Scientist: The target is an SH3 domain-containing protein from Paenibacillaceae, and the stretch we have may be just one domain of it. The binder is a nanobody of 121 residues, numbered straight along the chain rather than by an antibody scheme.
Target sequence: MSQTYKVMIQHRINYPTPIELTQGQTVILGRVDDDPDGWRNWRYCYTLDHSMEGWVPEQIIQAKDKEGIITENYSAKELDVNEGDTVELLQELNGWGWCMSTNREYGWVPMRNLQLASQ
Starting nanobody: QVQLQESGGGLVQAGGSLRLSCAASGRTRYVVRMGWFRQAPGKEREFVAAINLDIGITNYADSVKGRFTISRDNAKNTVYLQMNSLKPEDTAVYYCAAPRVPLGEEPTVYWGQGTQVTVSS

Structure prediction before any mutation:
């Protein structure tokens, strides 16, 4: 279910090489966030060849010992947006929105940077 | 918040060496990678090197491979950049950087204040 949002605060990409994972892929599990009020739903993961690493939502990890099976396709790609831009919100997870720009580029944007557009 | 404090910059002759340090403090439990960027006058900031603090894997820009070495001392929350065989082209302000956890915090990258490295002919 998508809805149109207006970007109220710009968002800039931190690193150019986000982790990319496919359903069924095995990852190595790293550190967890142990903050009781914070980000306990994110787990740091590594691809088996260590070519990519990053934070992954725990909701899509089936953990077993020190490894996990990814249950859905996932990209940690963030979307570069400016104040005033319009995006479509495709999925919301853990305070972030998976969005599509008007140029059909995809990526995460913090929900606090977005406001539901007027009809 | 994470604070990054660089040290070890200075003036050195070409062919010489310097070691930069970056100590991290504050809410460091979310900091998995730390690294170095540099910016020469009139140029964009460019990546130099990074290290994963948990598993020790390193990455380097092509321009510094074989000359620079990044390392860590997790007991001190500190990373080091050993710069050998310095060239005048390495002259820049060197910034320590730590990416934030991808959610919930501003700014998107924590930066140190920078330390000047000047390599003379």
């Amino acid at each position: 279910m998508s809805q149109t949002y207006k970007v109220m605060i710009q968002h800039r990409i931190n690193y150019p090489t986000p982790i990319e994972l496919t359903q069924g892929q095995t990852v190595i599990l790293g550190r967890v966030d142990d903050d009781p009020d914070g980000w306990r739903n994110w787990r740091y993961c590594y691809t088996l060849d260590h070519s990519m690493e990053g934070w992954v939502p725990e909701q899509i990890i089936q953990a077993k010992d020190k490894e996990g099976i990814i249950t859905e396709n996932y990209s940690a790609k963030e979307l570069d947006v400016n104040e005033g831009d319009t995006v479509e919100l495709l999925q919301e997870l853990n305070g972030w929105g998976w969005c599509m720009s008007t140029n059909r580029e995809y990526g995460w944007v913090p929900m606090r940077n977005l406001q539901l557009a007027s009809q | 918040q994470v604070q990054l404090q660089e040290s070890g910059g200075g003036l050195v002759q070409a062919g010489g060496s310097l070691r930069l340090s970056c100590a991290a403090s504050g809410r460091t439990r979310y900091v998995v990678r730390m690294g170095w960027f540099r910016q020469a006058p009139g140029k964009e900031r460019e990546f130099v090197a990074a290290i994963n603090l948990d598993i020790g894997i390193t990455n380097y820009a092509d321009s510094v491979k074989g000359r620079f070495t990044i390392s860590r001392d997790n007991a001190k929350n500190t990373v080091y950049l050993q710069m050998n065989s310095l060239k005048p082209e390495d002259t820049a302000v060197y910034y320590c950087a730590a990416p934030r956890v991808p959610l919930g915090e501003e700014p998107t990258v924590y930066w140190g204040q920078g330390t000047q490295v000047t390599v003379s002919s």
What does the site look like?

Colleague: It mixes charge with aromatic surface. Strands supply Ile28, Leu29, Gly30, Arg31, Trp42, Tyr44, Tyr46, Glu53, Trp55 and Trp96; loops add Asn14, Tyr15, Asp33, Asp34, Asp35, Gly38, Trp39 and His50. All the structures and binding effects we discuss are computed predictions, not laboratory findings.

Scientist: The first mutant carries p.Asn52Tyr, in CDR2. What does Asn52 do in the starting design?

Colleague: It hydrogen-bonds to the target's Tyr46 and Glu53. The mutant is far more likely to bind, by the model, and becomes the current lead. Tyr52 gives up those hydrogen bonds and lies against Tyr46, probably a good match of one aromatic ring for another. The whole pose shifts too, and binder Asp54 gains a side-chain hydrogen bond to the backbone of the target's Arg31, so the new ring may not deserve all the credit.

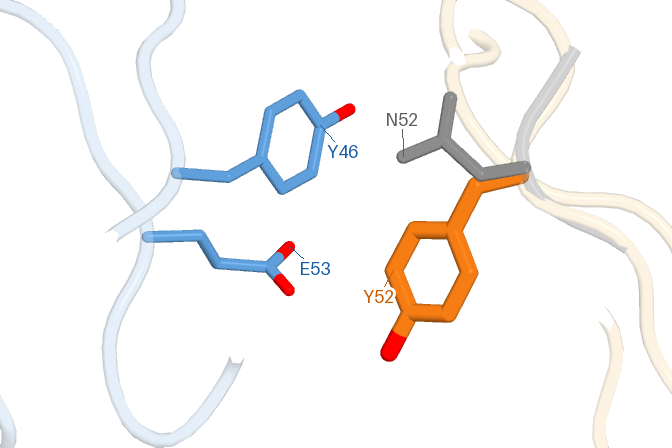
Close-up of p.Asn52Tyr, with the old side chain gray, the new one orange and the target's Tyr46 and Glu53 blue; the old binder is laid onto the new pose. Throughout, dashed lines are the polar contacts of just the one model drawn; some don't hold up in repeat predictions, and the text doesn't count them.

Scientist: Next, two changes on that lead: p.Ile55Met in CDR2 and p.Gly104Val in CDR3. Ile55 rests against the target's Ile28 and Tyr46, while the backbone of Gly104 hydrogen-bonds to Asn14. How does the pair fare?

Colleague: It is computed to be strongly unfavorable, so neither change is kept. Met55 still meets Tyr46 but loses Ile28. Val104 keeps the backbone bond and adds contact with Trp39 and Trp96, while neighboring Leu103 loses its backbone bond to Trp39. Extra bulk at 104 may disturb the loop, but the two changes can't be separated here.

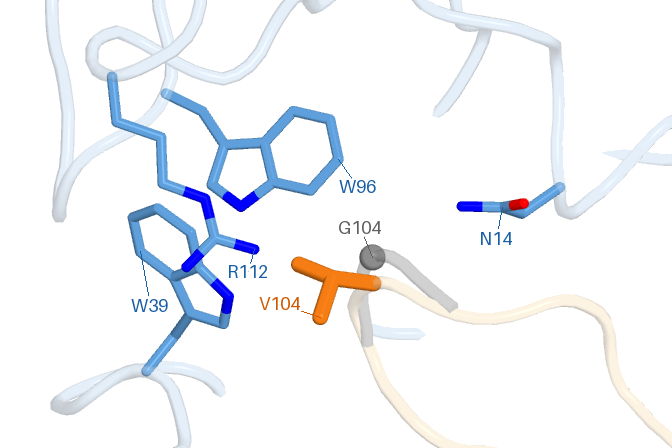
Close-up of p.Gly104Val, showing the target's Asn14, Trp39, Trp96 and Arg112.

Scientist: Then a CDR1 pair, p.Arg27Tyr with p.Val32Tyr. What are the old residues touching?

Colleague: Arg27 forms a salt bridge with the target's Asp35, and Val32 sits against Arg31 and Tyr44. With both changed, the mutant is far less likely to bind, by the model, and the current lead stands. Neither new tyrosine is placed reliably enough to read contacts from. A plausible reason is that tyrosine is much larger than the valine it replaces at 32, though the lost charge at 27 could matter as well.

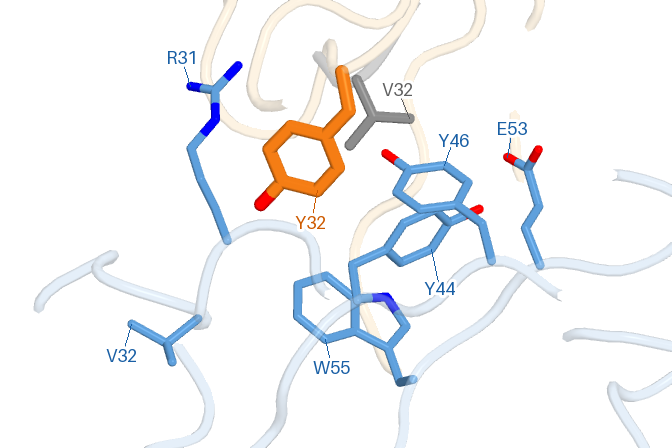
Close-up of p.Val32Tyr, showing the target's Arg31, Val32, Tyr44, Tyr46, Glu53 and Trp55.

Scientist: Now p.Arg29Ser by itself, also in CDR1.

Colleague: Arg29 makes a backbone hydrogen bond to the target's Arg31, a salt bridge with Asp34 and contact with Asp35. Replacing it leaves predicted binding about level, so the lead keeps its arginine. Ser29 retains the backbone bond and the contact with Asp35, to which it also hydrogen-bonds. That polar contact may make up for the lost charge pairing, perhaps helped by Arg27, which now forms a salt bridge with Asp37.

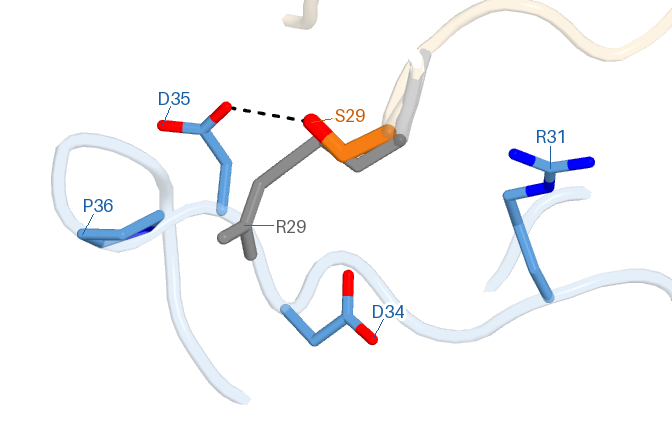
Close-up of p.Arg29Ser, showing the target's Arg31, Asp34, Asp35 and Pro36.

Scientist: The next mutant joins p.Ile57Tyr in CDR2 to p.Arg100Asp in CDR3. Ile57 leans on the target's His50; does Arg100 do anything?

Colleague: Nothing consistent at the interface. The double mutant is computed to be favorable, a plain gain, and both changes enter the current lead. Tyr57 now reaches Ile28 as well as His50, while Asp100 only grazes Tyr15. The larger aromatic side chain at 57 is the likelier contributor, but no mutant tests either change alone.

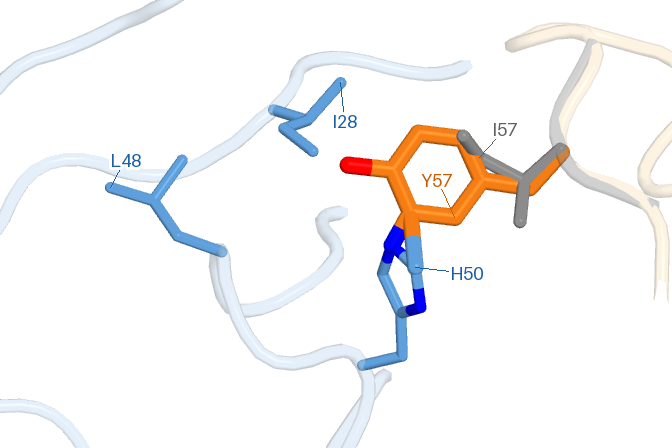
Close-up of p.Ile57Tyr, showing the target's Ile28, Leu48 and His50.

Scientist: On that lead, p.Arg29Ser returns, together with p.Pro99Asp and p.Glu106Pro in CDR3. What is at stake?

Colleague: Arg29 now has its backbone bond to Arg31 and contact with Asp35, Pro99 has no lasting contact, and the backbone of Glu106 hydrogen-bonds to the target's Asn14. The triple mutant is more likely to bind, by the model, and all three changes are carried forward. Ser29 again hydrogen-bonds to Asp35, Asp99 still meets nothing, and Pro106 exchanges the backbone bond for direct contact with Asn14. Since serine at 29 was neutral alone in an earlier lead, the gain may depend on its partners, but the contacts don't say which.

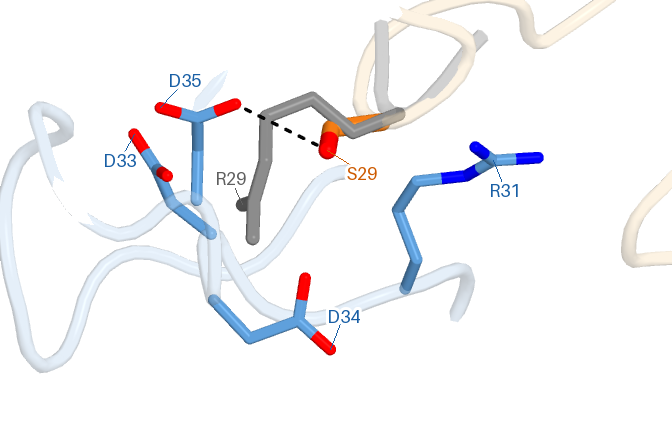
Close-up of p.Arg29Ser, showing the target's Arg31, Asp33, Asp34 and Asp35.

Scientist: Another triple: p.Arg33Lys in CDR1, p.Ile55Val in CDR2 and p.Gly104Leu in CDR3. Arg33 has a salt bridge with the target's Glu53, Ile55 covers Ile28 and Tyr46, and Gly104 has its backbone bond to Asn14.

Colleague: This one is computed to be highly unfavorable, and the current lead is unchanged. Lys33 loses hold of Glu53, even though it keeps the positive charge. Val55 preserves both contacts of Ile55. Leu104 meets Trp39 and Trp96 but loses the bond to Asn14, and the backbone bonds of Thr28 to Arg31 and Leu103 to Trp39 go too. The changes at 33 and 104 are the natural suspects, with no way to divide the blame.

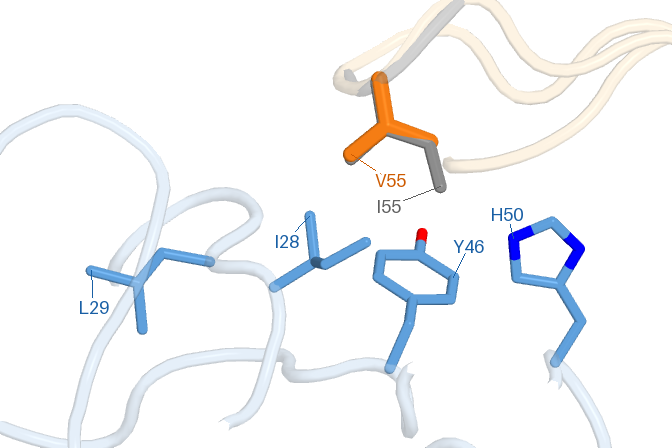
Close-up of p.Ile55Val, showing the target's Ile28, Leu29, Tyr46 and His50.

Scientist: A single change follows, p.Asp54Ser in CDR2. What does Asp54 hold?

Colleague: Quite a lot: a salt bridge with the target's Arg31, a side-chain hydrogen bond to that residue's backbone, and contact with Gly30. The mutant is far less likely to bind, by the model, so Asp54 stays. Ser54 cannot be placed with confidence. Serine is polar but uncharged, so it probably cannot replace the attraction to Arg31.

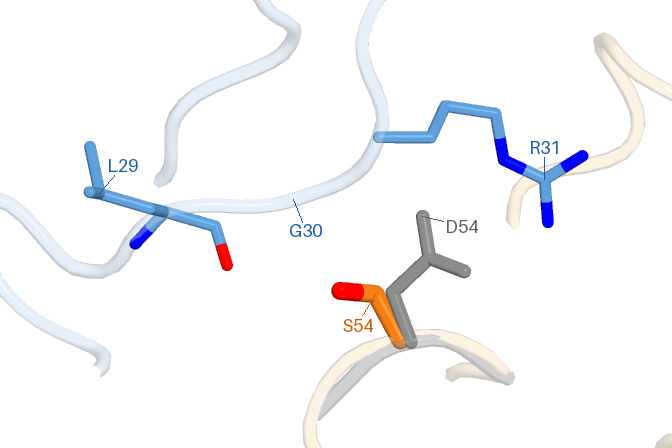
Close-up of p.Asp54Ser, showing the target's Leu29, Gly30 and Arg31, with the mutant laid onto the earlier design's pose.

Scientist: Valine comes back at 55, this time with a CDR3 change: p.Ile55Val plus p.Glu105His. Ile55 still covers Ile28 and Tyr46. And Glu105?

Colleague: It only skims the target's Asn14 and Tyr15. Predicted binding hardly moves, and the lead stays as it is. Val55 keeps both of its partners, and His105 skims the same two residues. Valine is only slightly smaller than isoleucine and equally greasy, which probably explains why it is tolerated.

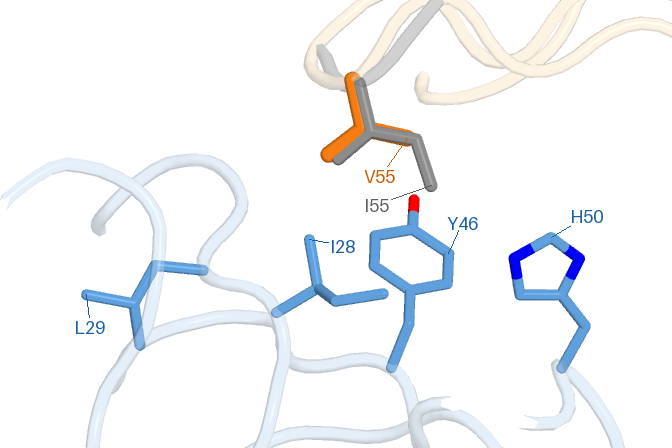
Close-up of p.Ile55Val, showing the target's Ile28, Leu29, Tyr46 and His50.

Scientist: Position 105 changes again, alongside CDR1: p.Tyr30Ile with p.Glu105Pro.

Colleague: Tyr30 hydrogen-bonds to the target's Asp33 and lies against Asp33, Asp35 and Trp55; Glu105 has only its slight contacts. The pair is computed to be unfavorable by a wide margin and is dropped. Ile30 still touches Asp33 and Trp55 but loses the hydrogen bond, and Ser29 loses its links to Arg31 and Asp35. Isoleucine has no polar group to offer Asp33, a likely part of the problem, although proline at 105 is not ruled out.

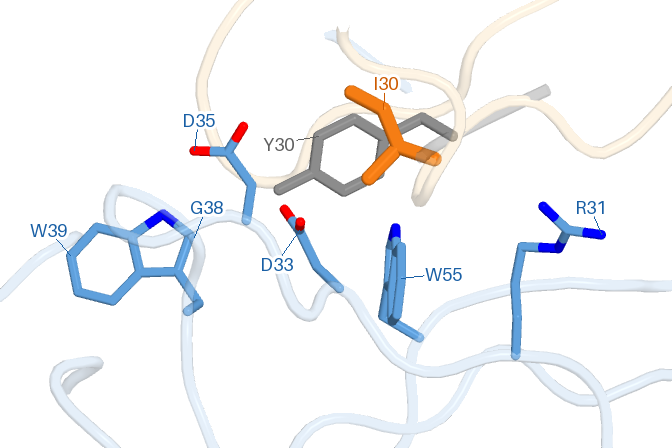
Close-up of p.Tyr30Ile, showing the target's Arg31, Asp33, Asp35, Gly38, Trp39 and Trp55.

Scientist: Now p.Leu103Tyr alone, in CDR3. Leu103 sits among the target's Trp39, Trp42, Trp55 and Trp96, with a backbone bond to Trp39. How does an aromatic residue do there?

Colleague: It is far less likely to bind, by the model, so leucine remains. Yet Tyr103 shows the same partners and the same backbone bond, so the contacts don't explain the drop. Tyrosine's greater size may strain the fit, but that is a guess.

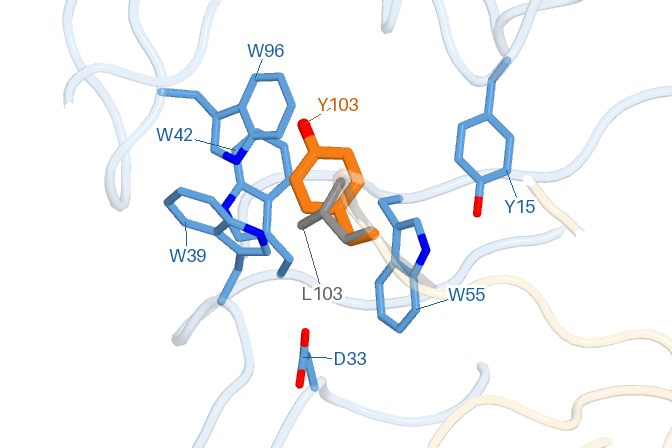
Close-up of p.Leu103Tyr, showing the target's Tyr15, Asp33, Trp39, Trp42, Trp55 and Trp96.

Scientist: Back to CDR1 for p.Arg27Lys and p.Val32Gly.

Colleague: In the current lead Arg27 makes only light contact with Asp35, while Val32 rests against the target's Arg31 and Tyr44. Together the changes are computed to be severely unfavorable, and neither is retained. Lys27 actually forms a salt bridge with Asp35, but Gly32 is left with a trace of contact with Arg31. The missing hydrophobic side chain at 32 is the likelier cause, though the changes are not tested apart.

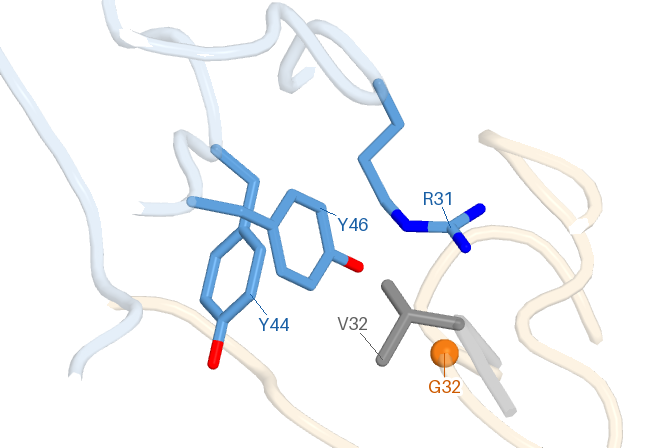
Close-up of p.Val32Gly, showing the target's Arg31, Tyr44 and Tyr46.

Scientist: Then p.Pro107Val, a lone CDR3 change. Pro107 touches the target's Tyr15.

Colleague: The model sees next to no difference, and the lead keeps proline. Val107 touches Tyr15 as well; one modest nonpolar side chain seems to serve as well as the other.

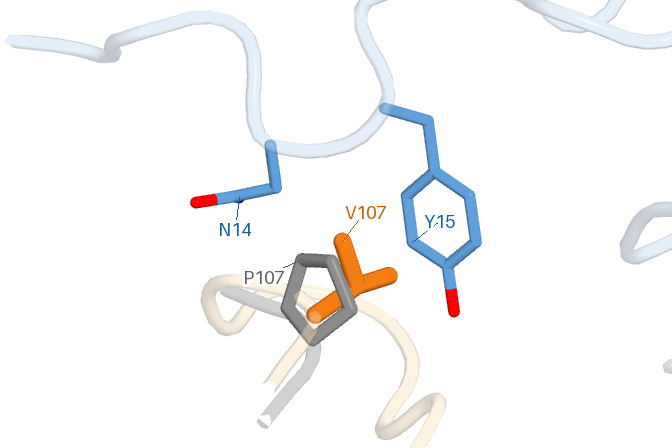
Close-up of p.Pro107Val, showing the target's Asn14 and Tyr15.

Scientist: The next mutant has three changes: p.Thr28Val in CDR1, with p.Pro102Ser and p.Gly104Val in CDR3. All three old residues use their backbones, don't they?

Colleague: Yes, Thr28 bonds to the target's Arg31, Pro102 to Tyr15 and Gly104 to Asn14. The mutant is much less likely to bind, by the model, and is set aside. Val28 and Ser102 keep their backbone bonds, but Val104 loses its own and makes only faint contact with Asp37, Trp39 and Arg112. Valine's bulk at 104 is again a reasonable suspect, not a proven one.

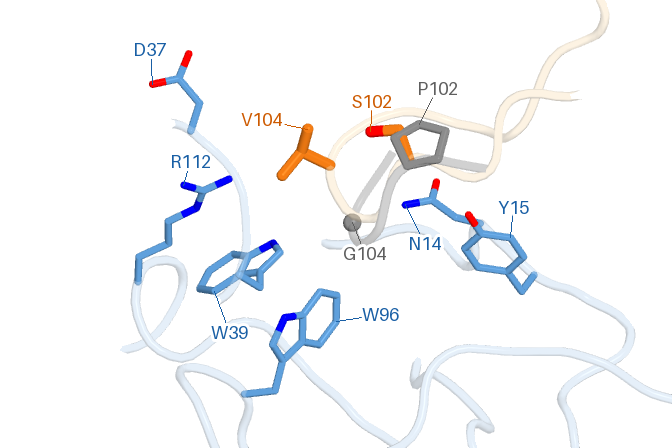
Close-up of p.Gly104Val and p.Pro102Ser, showing the target's Asn14, Tyr15, Asp37, Trp39, Trp96 and Arg112.

Scientist: And p.Gly104Asn on its own, with that same backbone bond to Asn14 at stake?

Colleague: Predicted binding is about equal to the lead's, so glycine stays. Asn104 hydrogen-bonds to Asn14 and lies against Trp39 and Trp96, although Leu103 loses its backbone bond to Trp39. Asparagine's polar side chain may compensate for what is lost, something valine and leucine cannot do.

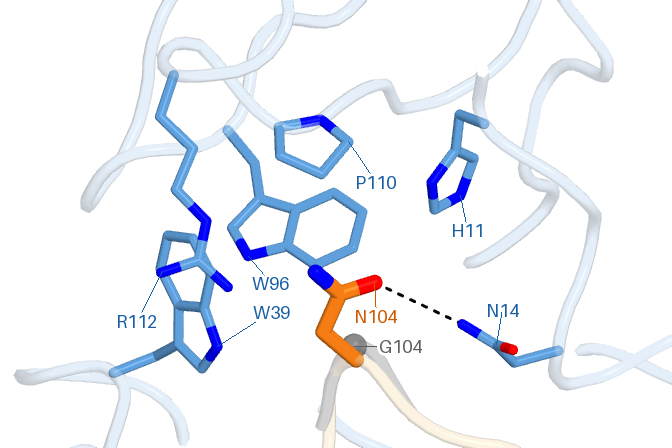
Close-up of p.Gly104Asn, showing the target's His11, Asn14, Trp39, Trp96, Pro110 and Arg112.

Scientist: One more triple: p.Tyr30Asn in CDR1, with p.Asp54Gly and p.Tyr57Ala in CDR2.

Colleague: Tyr30 has its hydrogen bond to Asp33 and its contacts with Asp33, Asp35 and Trp55; Asp54 grips Arg31 and touches Gly30; Tyr57 covers His50. Changing all three is computed to be hugely unfavorable, and the lead survives. None of the new residues is placed reliably. The mutant gives up two aromatic rings and a negative charge, which plausibly adds up, but the shares are unknown.

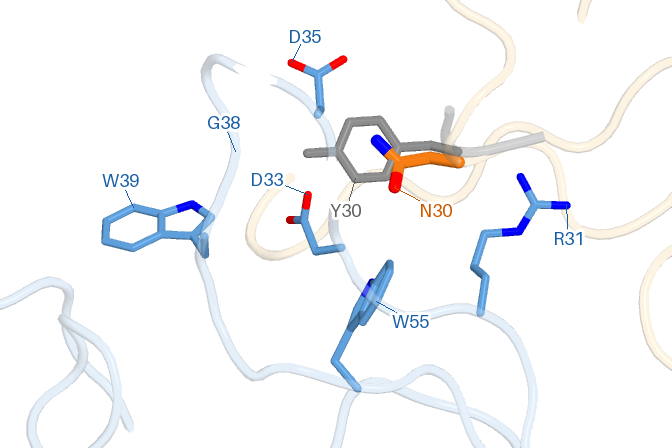
Close-up of p.Tyr30Asn, showing the target's Arg31, Asp33, Asp35, Gly38, Trp39 and Trp55, with the mutant laid onto the earlier design's pose.

Scientist: So which design finishes as the best?

Colleague: The one with p.Asn52Tyr, p.Ile57Tyr, p.Arg100Asp, p.Arg29Ser, p.Pro99Asp and p.Glu106Pro. It is far more likely to bind than the starting design, by the model, and its predicted interface is a confident one.
Final nanobody: QVQLQESGGGLVQAGGSLRLSCAASGRTSYVVRMGWFRQAPGKEREFVAAIYLDIGYTNYADSVKGRFTISRDNAKNTVYLQMNSLKPEDTAVYYCAADDVPLGEPPTVYWGQGTQVTVSS

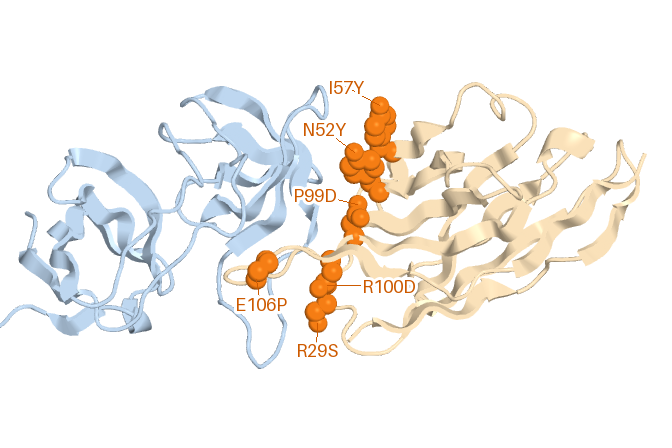
The whole final complex, with the target pale blue, the nanobody pale orange and the side chains that differ from the start shown as orange spheres.

Scientist: What, then, does this target want from a binder?

Colleague: The predictions favor an acid at 54 to pair with the target's Arg31; serine alone is costly there. They favor tyrosine at 52 against Tyr46, and probably at 57 against His50. At 30, tyrosine offers both a ring and a hydrogen bond to Asp33, and both mutants lacking it do badly, though always with other changes present.

Hydrophobic side chains of the right size matter as well. Leucine at 103 suits the tryptophan cluster, and tyrosine is a poor substitute. Valine at 32 looks best left alone, since both larger and smaller replacements fail, each beside a change at 27. At 55, isoleucine or valine covers Ile28 and Tyr46; methionine is doubtful.

Arginine at 33 looks worth keeping for Glu53, although lysine is tried only in company. At 104, glycine or asparagine is acceptable, while valine and leucine appear only in mutants that fare badly. Position 29 needs no charge, as serine does about as well, and 107 accepts proline or valine. Above all, the predictions advise against giving up the charge at 54 or forcing bulk into the spots held by Val32 and Leu103.